Designing a nanobody against a bacterial HEPN domain-containing protein

The target, a bacterial HEPN domain-containing protein: MLGVKGYSSDYIAACRARIEAGLAAYHAAVDTTQPAAKAFETSYFNAMVLLLDYAFVHRLRTVEGKDGNALNEVRVICQSLLEHGGVMTADKAIKLVPEKSVLKYAYGSEIQVSEADFGLIRDAFFAEIERKFSSGD

The starting nanobody, numbered sequentially rather than by an antibody scheme: EVQLVESGGGLVQPGRSLTLSCAASGFTILLDLMGWYRQAPGKQRELVAAIILQYTLSADSVKGRFTISRDNAKNSIYLQMNSLRPEDTALYYCARIGEGPDGDANVWGQGTQVTVSS

In silico complex, binder last:
Amino acid sequence: MLGVKGYSSDYIAACRARIEAGLAAYHAAVDTTQPAAKAFETSYFNAMVLLLDYAFVHRLRTVEGKDGNALNEVRVICQSLLEHGGVMTADKAIKLVPEKSVLKYAYGSEIQVSEADFGLIRDAFFAEIERKFSSGD
Amino acid sequence: EVQLVESGGGLVQPGRSLTLSCAASGFTILLDLMGWYRQAPGKQRELVAAIILQYTLSADSVKGRFTISRDNAKNSIYLQMNSLRPEDTALYYCARIGEGPDGDANVWGQGTQVTVSS
């Protein structure tokens, strides 16, 4: 399995732009004043977290670490969505403590990412990517 | 070059079904947010349904009647439209949501007409 130790600044910027375009498209296409918009919102933003993780799926685990940082948090959320029916489930190799995490999703709860939550985890995720993986220039 | 080509529109009687198809080229649809929009005469284009990975979304007006799906081997998405009503009459567009050309929010197909009438 090929893992990467860094991503170019161009790649990181392109990923940011794609994520922002998805947010803009959501707002342009979805009438957020409708009663059903909340259910629509959580399905959409659960998927946006999956896309965020996928854009950096080859990030090397030893560079990412296992201390419960934002990269770990996204990884655990995505594992939970894909492998555990959307129920927040611990990864025993990762020291993610919900009370200290960005989103504070309790283990055993159903993952329902709001737009606000997505903004928080996106910003923390990209900050950590830039801190740990930007040397690939 | 990114392209979306819709097909399957037509004239149908109320209560009948149609399946719309959208073939994508120039990118792999698996990881993108894909959707169906429609535009009735004199109205704004509105999202009908969307699909990303394992998640599907649909507008309240079509919930229970329209189902979006994806075939990764054919790099295509579909819209199964059941129990069609005259108010479903519109030009239906396939879209890749996000990063459209020339400042557009989306990449659009050319559209396929669905007309529901007696």
């Amino acid at each position: 399995m090929l893992g990467v130790k860094g991503y170019s600044s161009d790649y990181i910027a392109a990923c940011r732009a794609r994520i922002e375009a998805g947010l803009a498209a959501y707002h342009a296409a979805v009438d957020t004043t409708q009663p059903a918009a909340k259910a629509f919102e959580t399905s959409y933003f659960n998927a946006m977290v999956l896309l965020l993780d996928y854009a950096f799926v080859h990030r090397l685990r030893t560079v990412e670490g296992k201390d419960g940082n934002a990269l770990n948090e996204v990884r655990v959320i995505c594992q939970s969505l894909l492998e555990h029916g959307g129920v927040m489930t611990a990864d025993k190799a990762i020291k993610l403590v919900p009370e200290k995490s960005v989103l504070k999703y309790a283990y055993g709860s159903e993952i329902q990412v709001s737009e606000a939550d997505f903004g928080l985890i996106r910003d923390a995720f990209f900050a950590e990517i830039e801190r740990k993986f930007s040397s690939g220039d | 070059e990114v392209q979306l080509v819709e097909s399957g529109g037509g004239l149908v009687q109320p209560g009948r079904s149609l399946t719309l198809s959208c073939a994508a080229s120039g990118f792999t649809i698996l990881l993108d947010l894909m959707g169906w929009y429609r535009q009735a005469p004199g109205k704004q284009r509105e999202l009908v349904a969307a699909i990303i990975l394992q998640y599907t979304l649909s507008a309240d007006s079509v919930k229970g009647r329209f189902t979006i799906s994806r075939d990764n081997a054919k790099n295509s998405i579909y819209l199964q439209m059941n129990s069609l009503r005259p108010e479903d009459t519109a030009l239906y567009y396939c879209a890749r949501i996000g990063e459209g050309p020339d400042g557009d929010a989306n990449v659009w197909g050319q559209g396929t007409q669905v007309t529901v009438s007696s």

All structures and effects on binding were computed from a model's assessment of the interface, and none was measured.

The first trial was L57Y, in the binder's CDR2 loop, where Leu57 lay against the target's Phe40 and Tyr44. The predicted complex was tighter than with the starting design, so this variant became the incumbent, the design on which further mutations were made. The binder shifted: Tyr57 met target Ala36 and Phe40, and binder Ile97 reached target Ala29. An aromatic ring probably suited this nonpolar patch better.

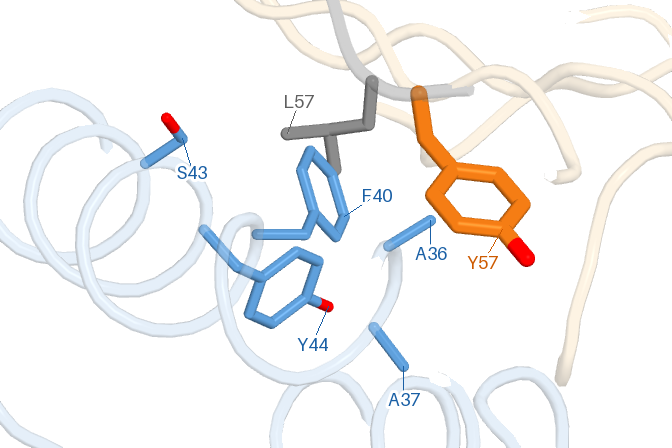
L57Y, with the old side chain gray, the new one orange, and target residues including Ala36, Phe40 and Tyr44 blue. Only one of the repeated predictions is pictured each time, with dashes for its possible hydrogen bonds; the text counts only contacts that most of the models share.

G103L changed a CDR3 glycine that grazed target Ala24, Ala25 and Ala28. When it was introduced into the incumbent, predicted binding declined. No reliable pose emerged, but leucine may have been too bulky so near the target helix.

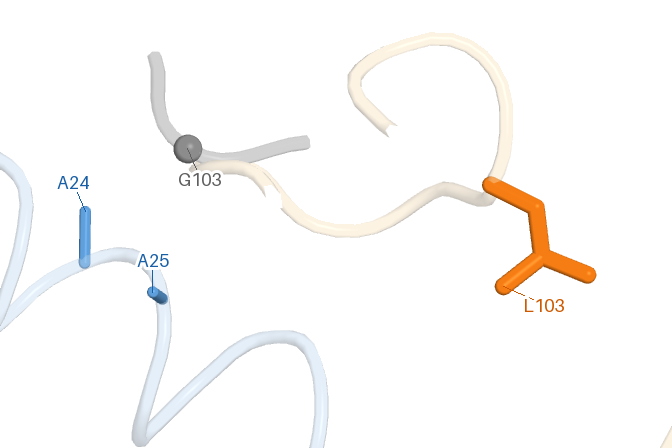
G103L laid onto the earlier pose, beside target Ala24 and Ala25.

G98E replaced another CDR3 glycine, which lightly touched target Ala21 and Ala25. Computed binding strength was far lower than the incumbent's, and the binder could not be placed with confidence. These alanines probably offered little room for a side chain and no partner for a charge.

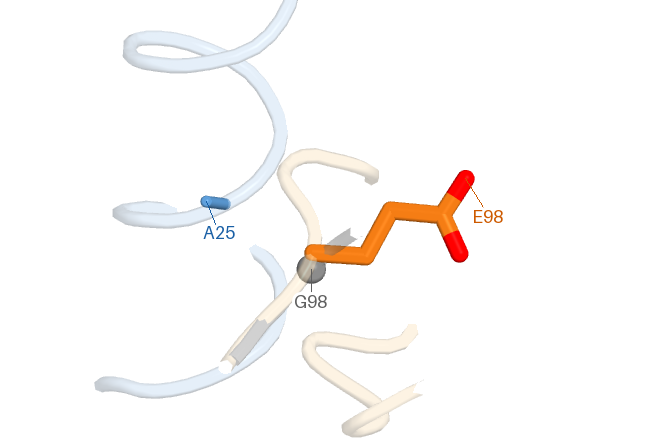
G98E laid onto the earlier pose, beside target Ala25.

G98D put the shorter acid, aspartate, beside the same target alanines. Carrying it, the nanobody was predicted to be a much weaker binder than the incumbent. The pose was again uncertain, and shortening the side chain apparently did not relieve the crowding or the cost of burying a charge.

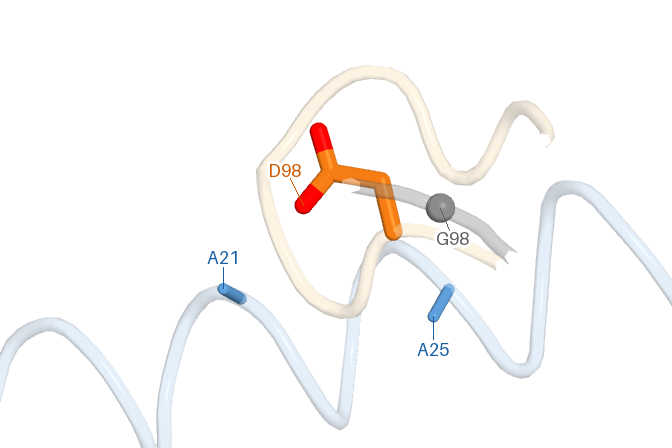
G98D laid onto the earlier pose, beside target Ala21 and Ala25.

D32Q altered Asp32 in CDR1, which had formed a salt bridge with target Arg18 in the starting design but had no consistent partner in the incumbent. The mutation left modelled affinity lower, with no dependable pose. Losing a longer-range attraction to the arginine may have mattered, though the incumbent's contacts did not establish this.

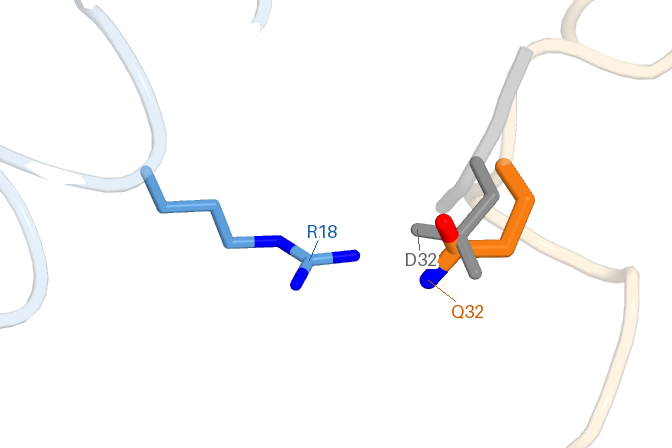
D32Q, shown with target Arg18.

Next came D104S, at a CDR3 aspartate with no lasting target contact. Binding rose, according to the model, and the mutation joined L57Y in the incumbent. Ser104 had no lasting contact either, but binder Glu99 now rested on target Ala21. The benefit was presumably indirect, perhaps through the loop's shape or reduced negative charge.

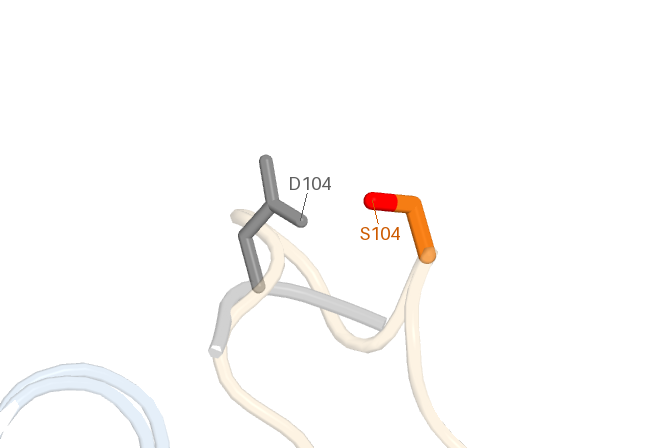
D104S, with the old binder laid onto the new pose and no target residue near enough to draw.

G98M returned to binder Gly98, now skimming target Ala25 and Ala28. The modelled complex was looser than with the incumbent. Met98 only brushed target Ala25, while binder Asp60 lost target Pro35 and binder Glu99 lost target Ala21. Since methionine is neutral, charge alone seemed unable to explain this position's sensitivity.

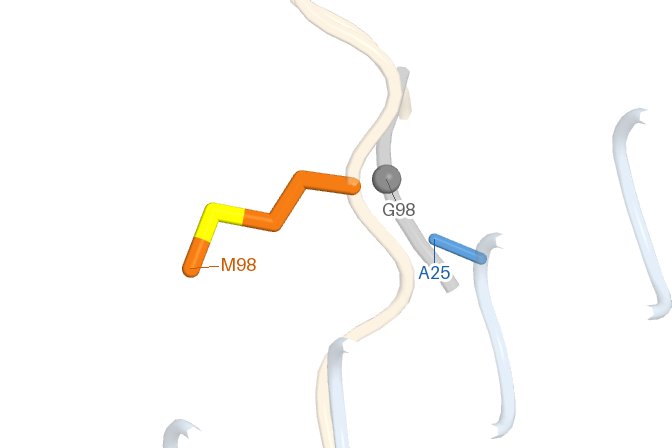
G98M, shown with target Ala25.

L33I swapped a CDR1 leucine, which leaned on target Tyr44, for its isomer. With this mutation in the incumbent, predicted binding declined sharply, and no trustworthy pose was found. Isoleucine branches closer to the backbone, so shape probably mattered here as well as hydrophobicity.

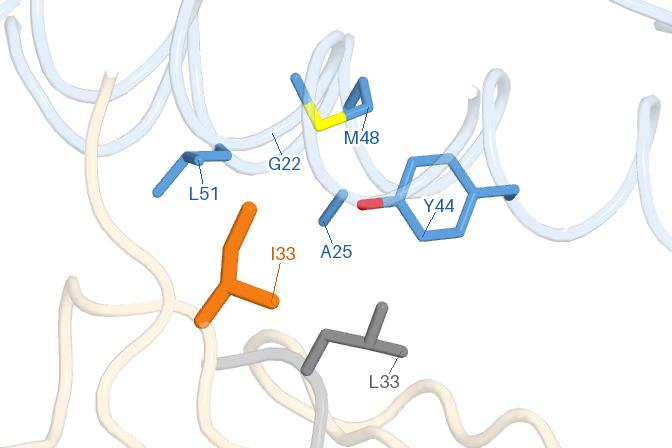
L33I among target residues including Ala25, Tyr44 and Met48.

Y57M exchanged the binder tyrosine touching target Ala36 and Phe40 for a flexible chain. Computed binding strength fell far below the incumbent's. Met57 met target Phe40, Ser43 and Tyr44, but the binder moved, and its Leu31, Ile52 and Leu53 lost their respective contacts with target Leu51, Tyr44 and Ala47. The tyrosine had apparently helped seat both CDR1 and CDR2.

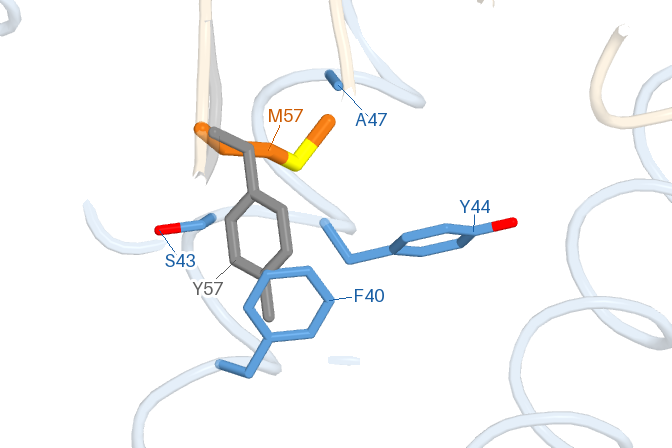
Y57M near target Phe40, Ser43 and Tyr44, with the old binder laid onto the new pose.

Y55I replaced the CDR2 tyrosine lying across target Ser43, Asn46 and Ala47. The resulting nanobody was expected to bind much more weakly than the incumbent, and its placement was unresolved. A short, branched side chain probably could not cover the stretch of helix spanned by the flat ring.

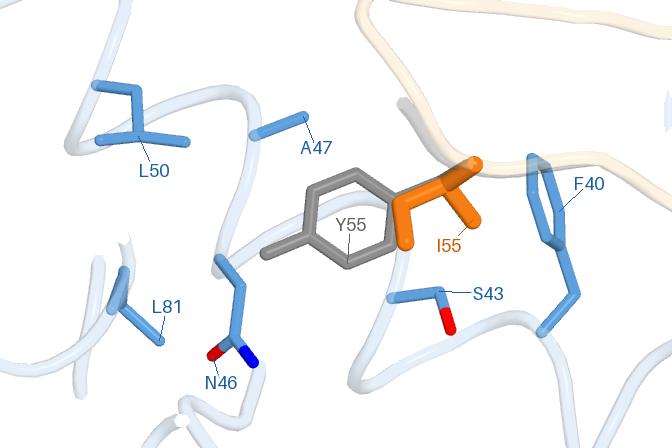
Y55I laid onto the earlier pose, near target residues including Ser43, Asn46 and Ala47.

Y57L restored the original leucine where binder Tyr57 met target Ala36 and Phe40, this time with Ser104 present. The reversal left predicted affinity far lower and gave no convincing pose. With both leucine and methionine trailing tyrosine, a nonpolar chain alone seemed insufficient here.

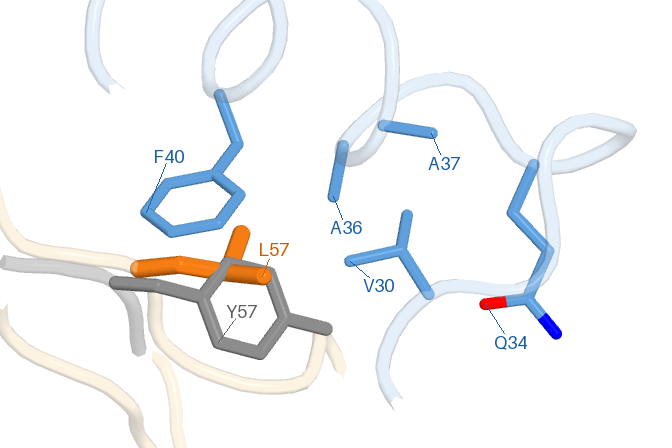
Y57L among target residues including Ala36, Ala37 and Phe40.

G98H placed a ring at the binder glycine bordering target Ala25 and Ala28. Binding dropped in the model. His98 made only glancing contact with target Ala21 and Ala25, and binder Glu99 came away from that Ala21. Every replacement tried here had fared worse, suggesting a need for glycine's small size or backbone freedom, with an extra penalty for acids.

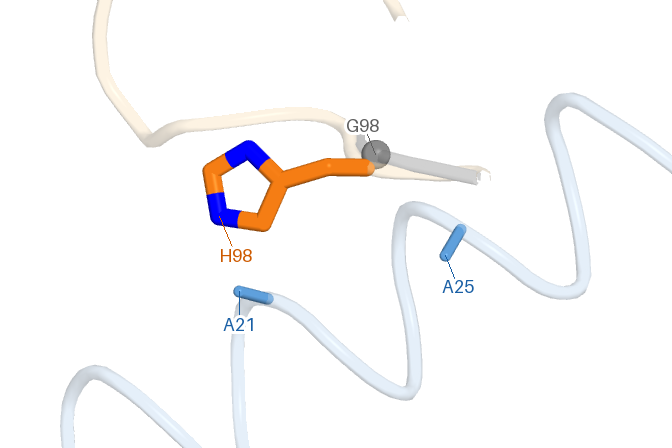
G98H, shown with target Ala21 and Ala25.

S58V changed a CDR2 serine in marginal contact with target Ala36. The complex was predicted to be looser than with the incumbent. Val58 remained just as peripheral, and binder Glu99 lost its contact with target Ala21. The local contacts did not explain the decline.

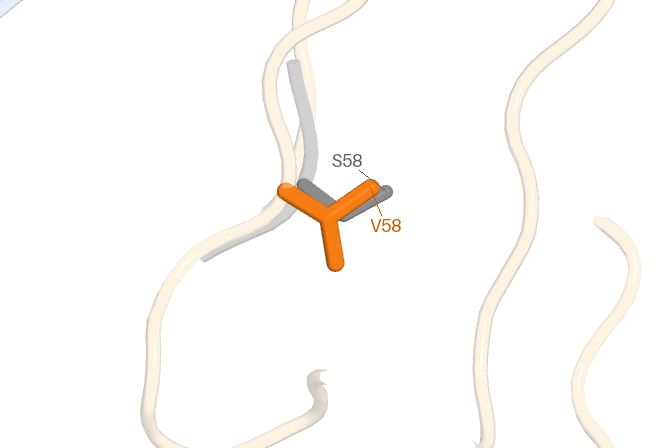
S58V, with no target residue near enough to draw.

L33F put an aromatic ring where binder Leu33 touched target Tyr44. When it was introduced, predicted binding improved greatly, and the variant became the incumbent. Phe33 kept target Tyr44 and added target Ala25 and Phe40. Binder Gly103 also gained a backbone-to-backbone hydrogen bond with target Ala25, although binder Glu99 lost target Ala21. The broader ring probably filled the nonpolar space between the target's helices more fully than leucine or isoleucine.

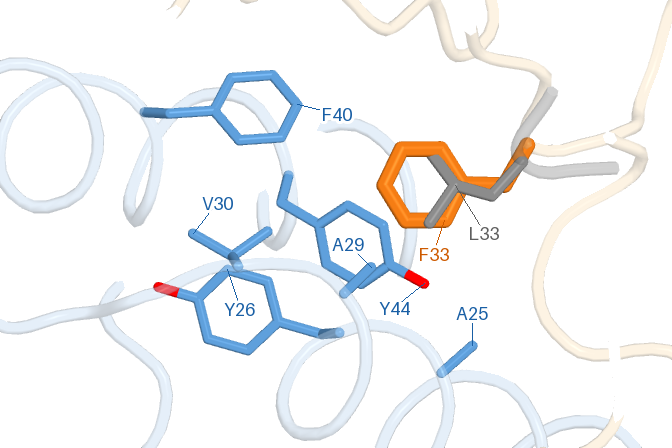
L33F among target residues including Ala25, Phe40 and Tyr44.

Q54L altered a CDR2 glutamine at the fringe of target Leu50, Leu81 and Leu82. Computed binding strength was about level with the incumbent's, so Gln54 stayed. Leu54 merely grazed target Leu50, and probably buried too little surface to profit from being nonpolar.

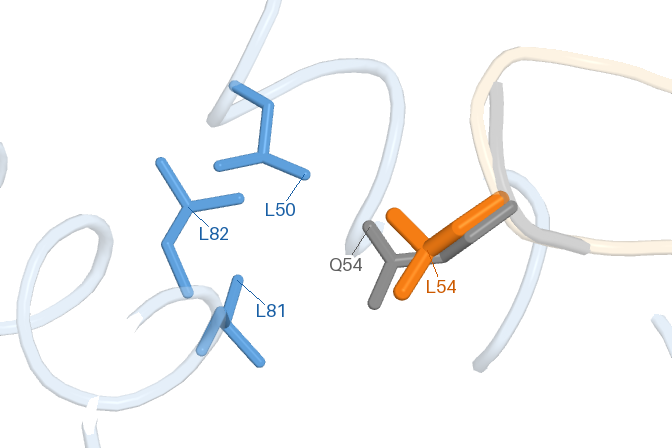
Q54L, shown with target Leu50, Leu81 and Leu82.

L31F enlarged the CDR1 leucine resting on target Leu51 and Tyr54. Carrying it, the nanobody was expected to bind much like the incumbent, which was retained. Phe31 touched the same residues, suggesting that the site had room for a ring but offered it little extra.

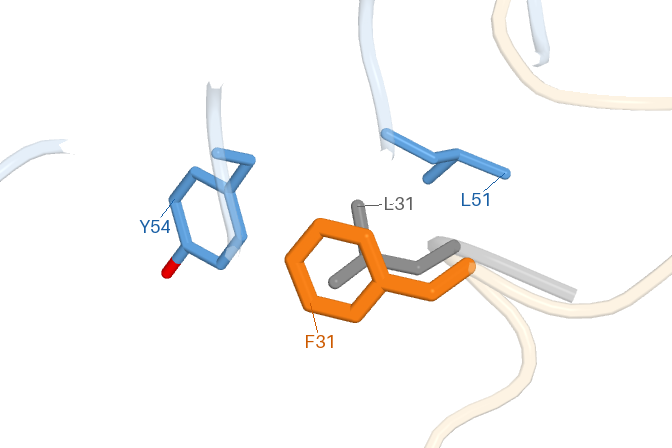
L31F, shown with target Leu51 and Tyr54.

L31Q made the same binder position polar, beside target Leu51 and Tyr54. It left predicted affinity about where it had been and was not kept. Gln31 preserved both contacts, though the hydrogen bond from binder Gly103 to target Ala25 disappeared. Leucine, phenylalanine and glutamine apparently all supplied enough surface here, and that hydrogen bond seemed dispensable.

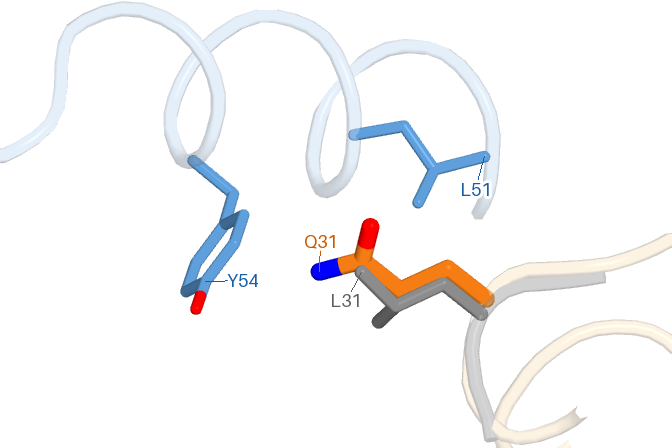
L31Q, shown with target Leu51 and Tyr54.

The best design overall carried L33F, L57Y and D104S, and was predicted to bind far better than the starting nanobody.

Its sequence: EVQLVESGGGLVQPGRSLTLSCAASGFTILLDFMGWYRQAPGKQRELVAAIILQYTYSADSVKGRFTISRDNAKNSIYLQMNSLRPEDTALYYCARIGEGPDGSANVWGQGTQVTVSS

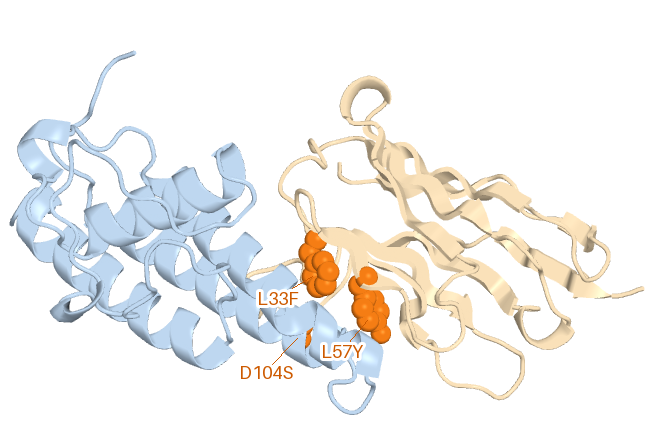
The final complex, with the target pale blue, the binder pale orange, and side chains that differ from the start as orange spheres.

The predictions favored a binder that covered this target's largely nonpolar helical face with aromatic side chains. Binder Phe33 spanned target Ala25, Phe40 and Tyr44; binder Tyr55 lay along target Ser43, Asn46 and Ala47; and binder Tyr57 met target Ala36 and Phe40. Around them, the binder's Ile52, Leu53, Leu47 and Ile97 supplied nonpolar contacts, and its framework Asp60 hydrogen-bonded to the backbone of target Ala36, though none of these supporting residues was varied.

Elsewhere on the binder, the predictions favored glycine at 98 and 103, close to the target's alanine-rich helix. For less clear reasons, they preferred serine at 58 and 104 and aspartate at 32. Positions 31 and 54 tolerated both polar and nonpolar residues. The changes to avoid were aliphatic replacements for the tyrosines at 55 and 57, isoleucine at 33, leucine at 103, and added bulk at 98, above all from an acidic side chain.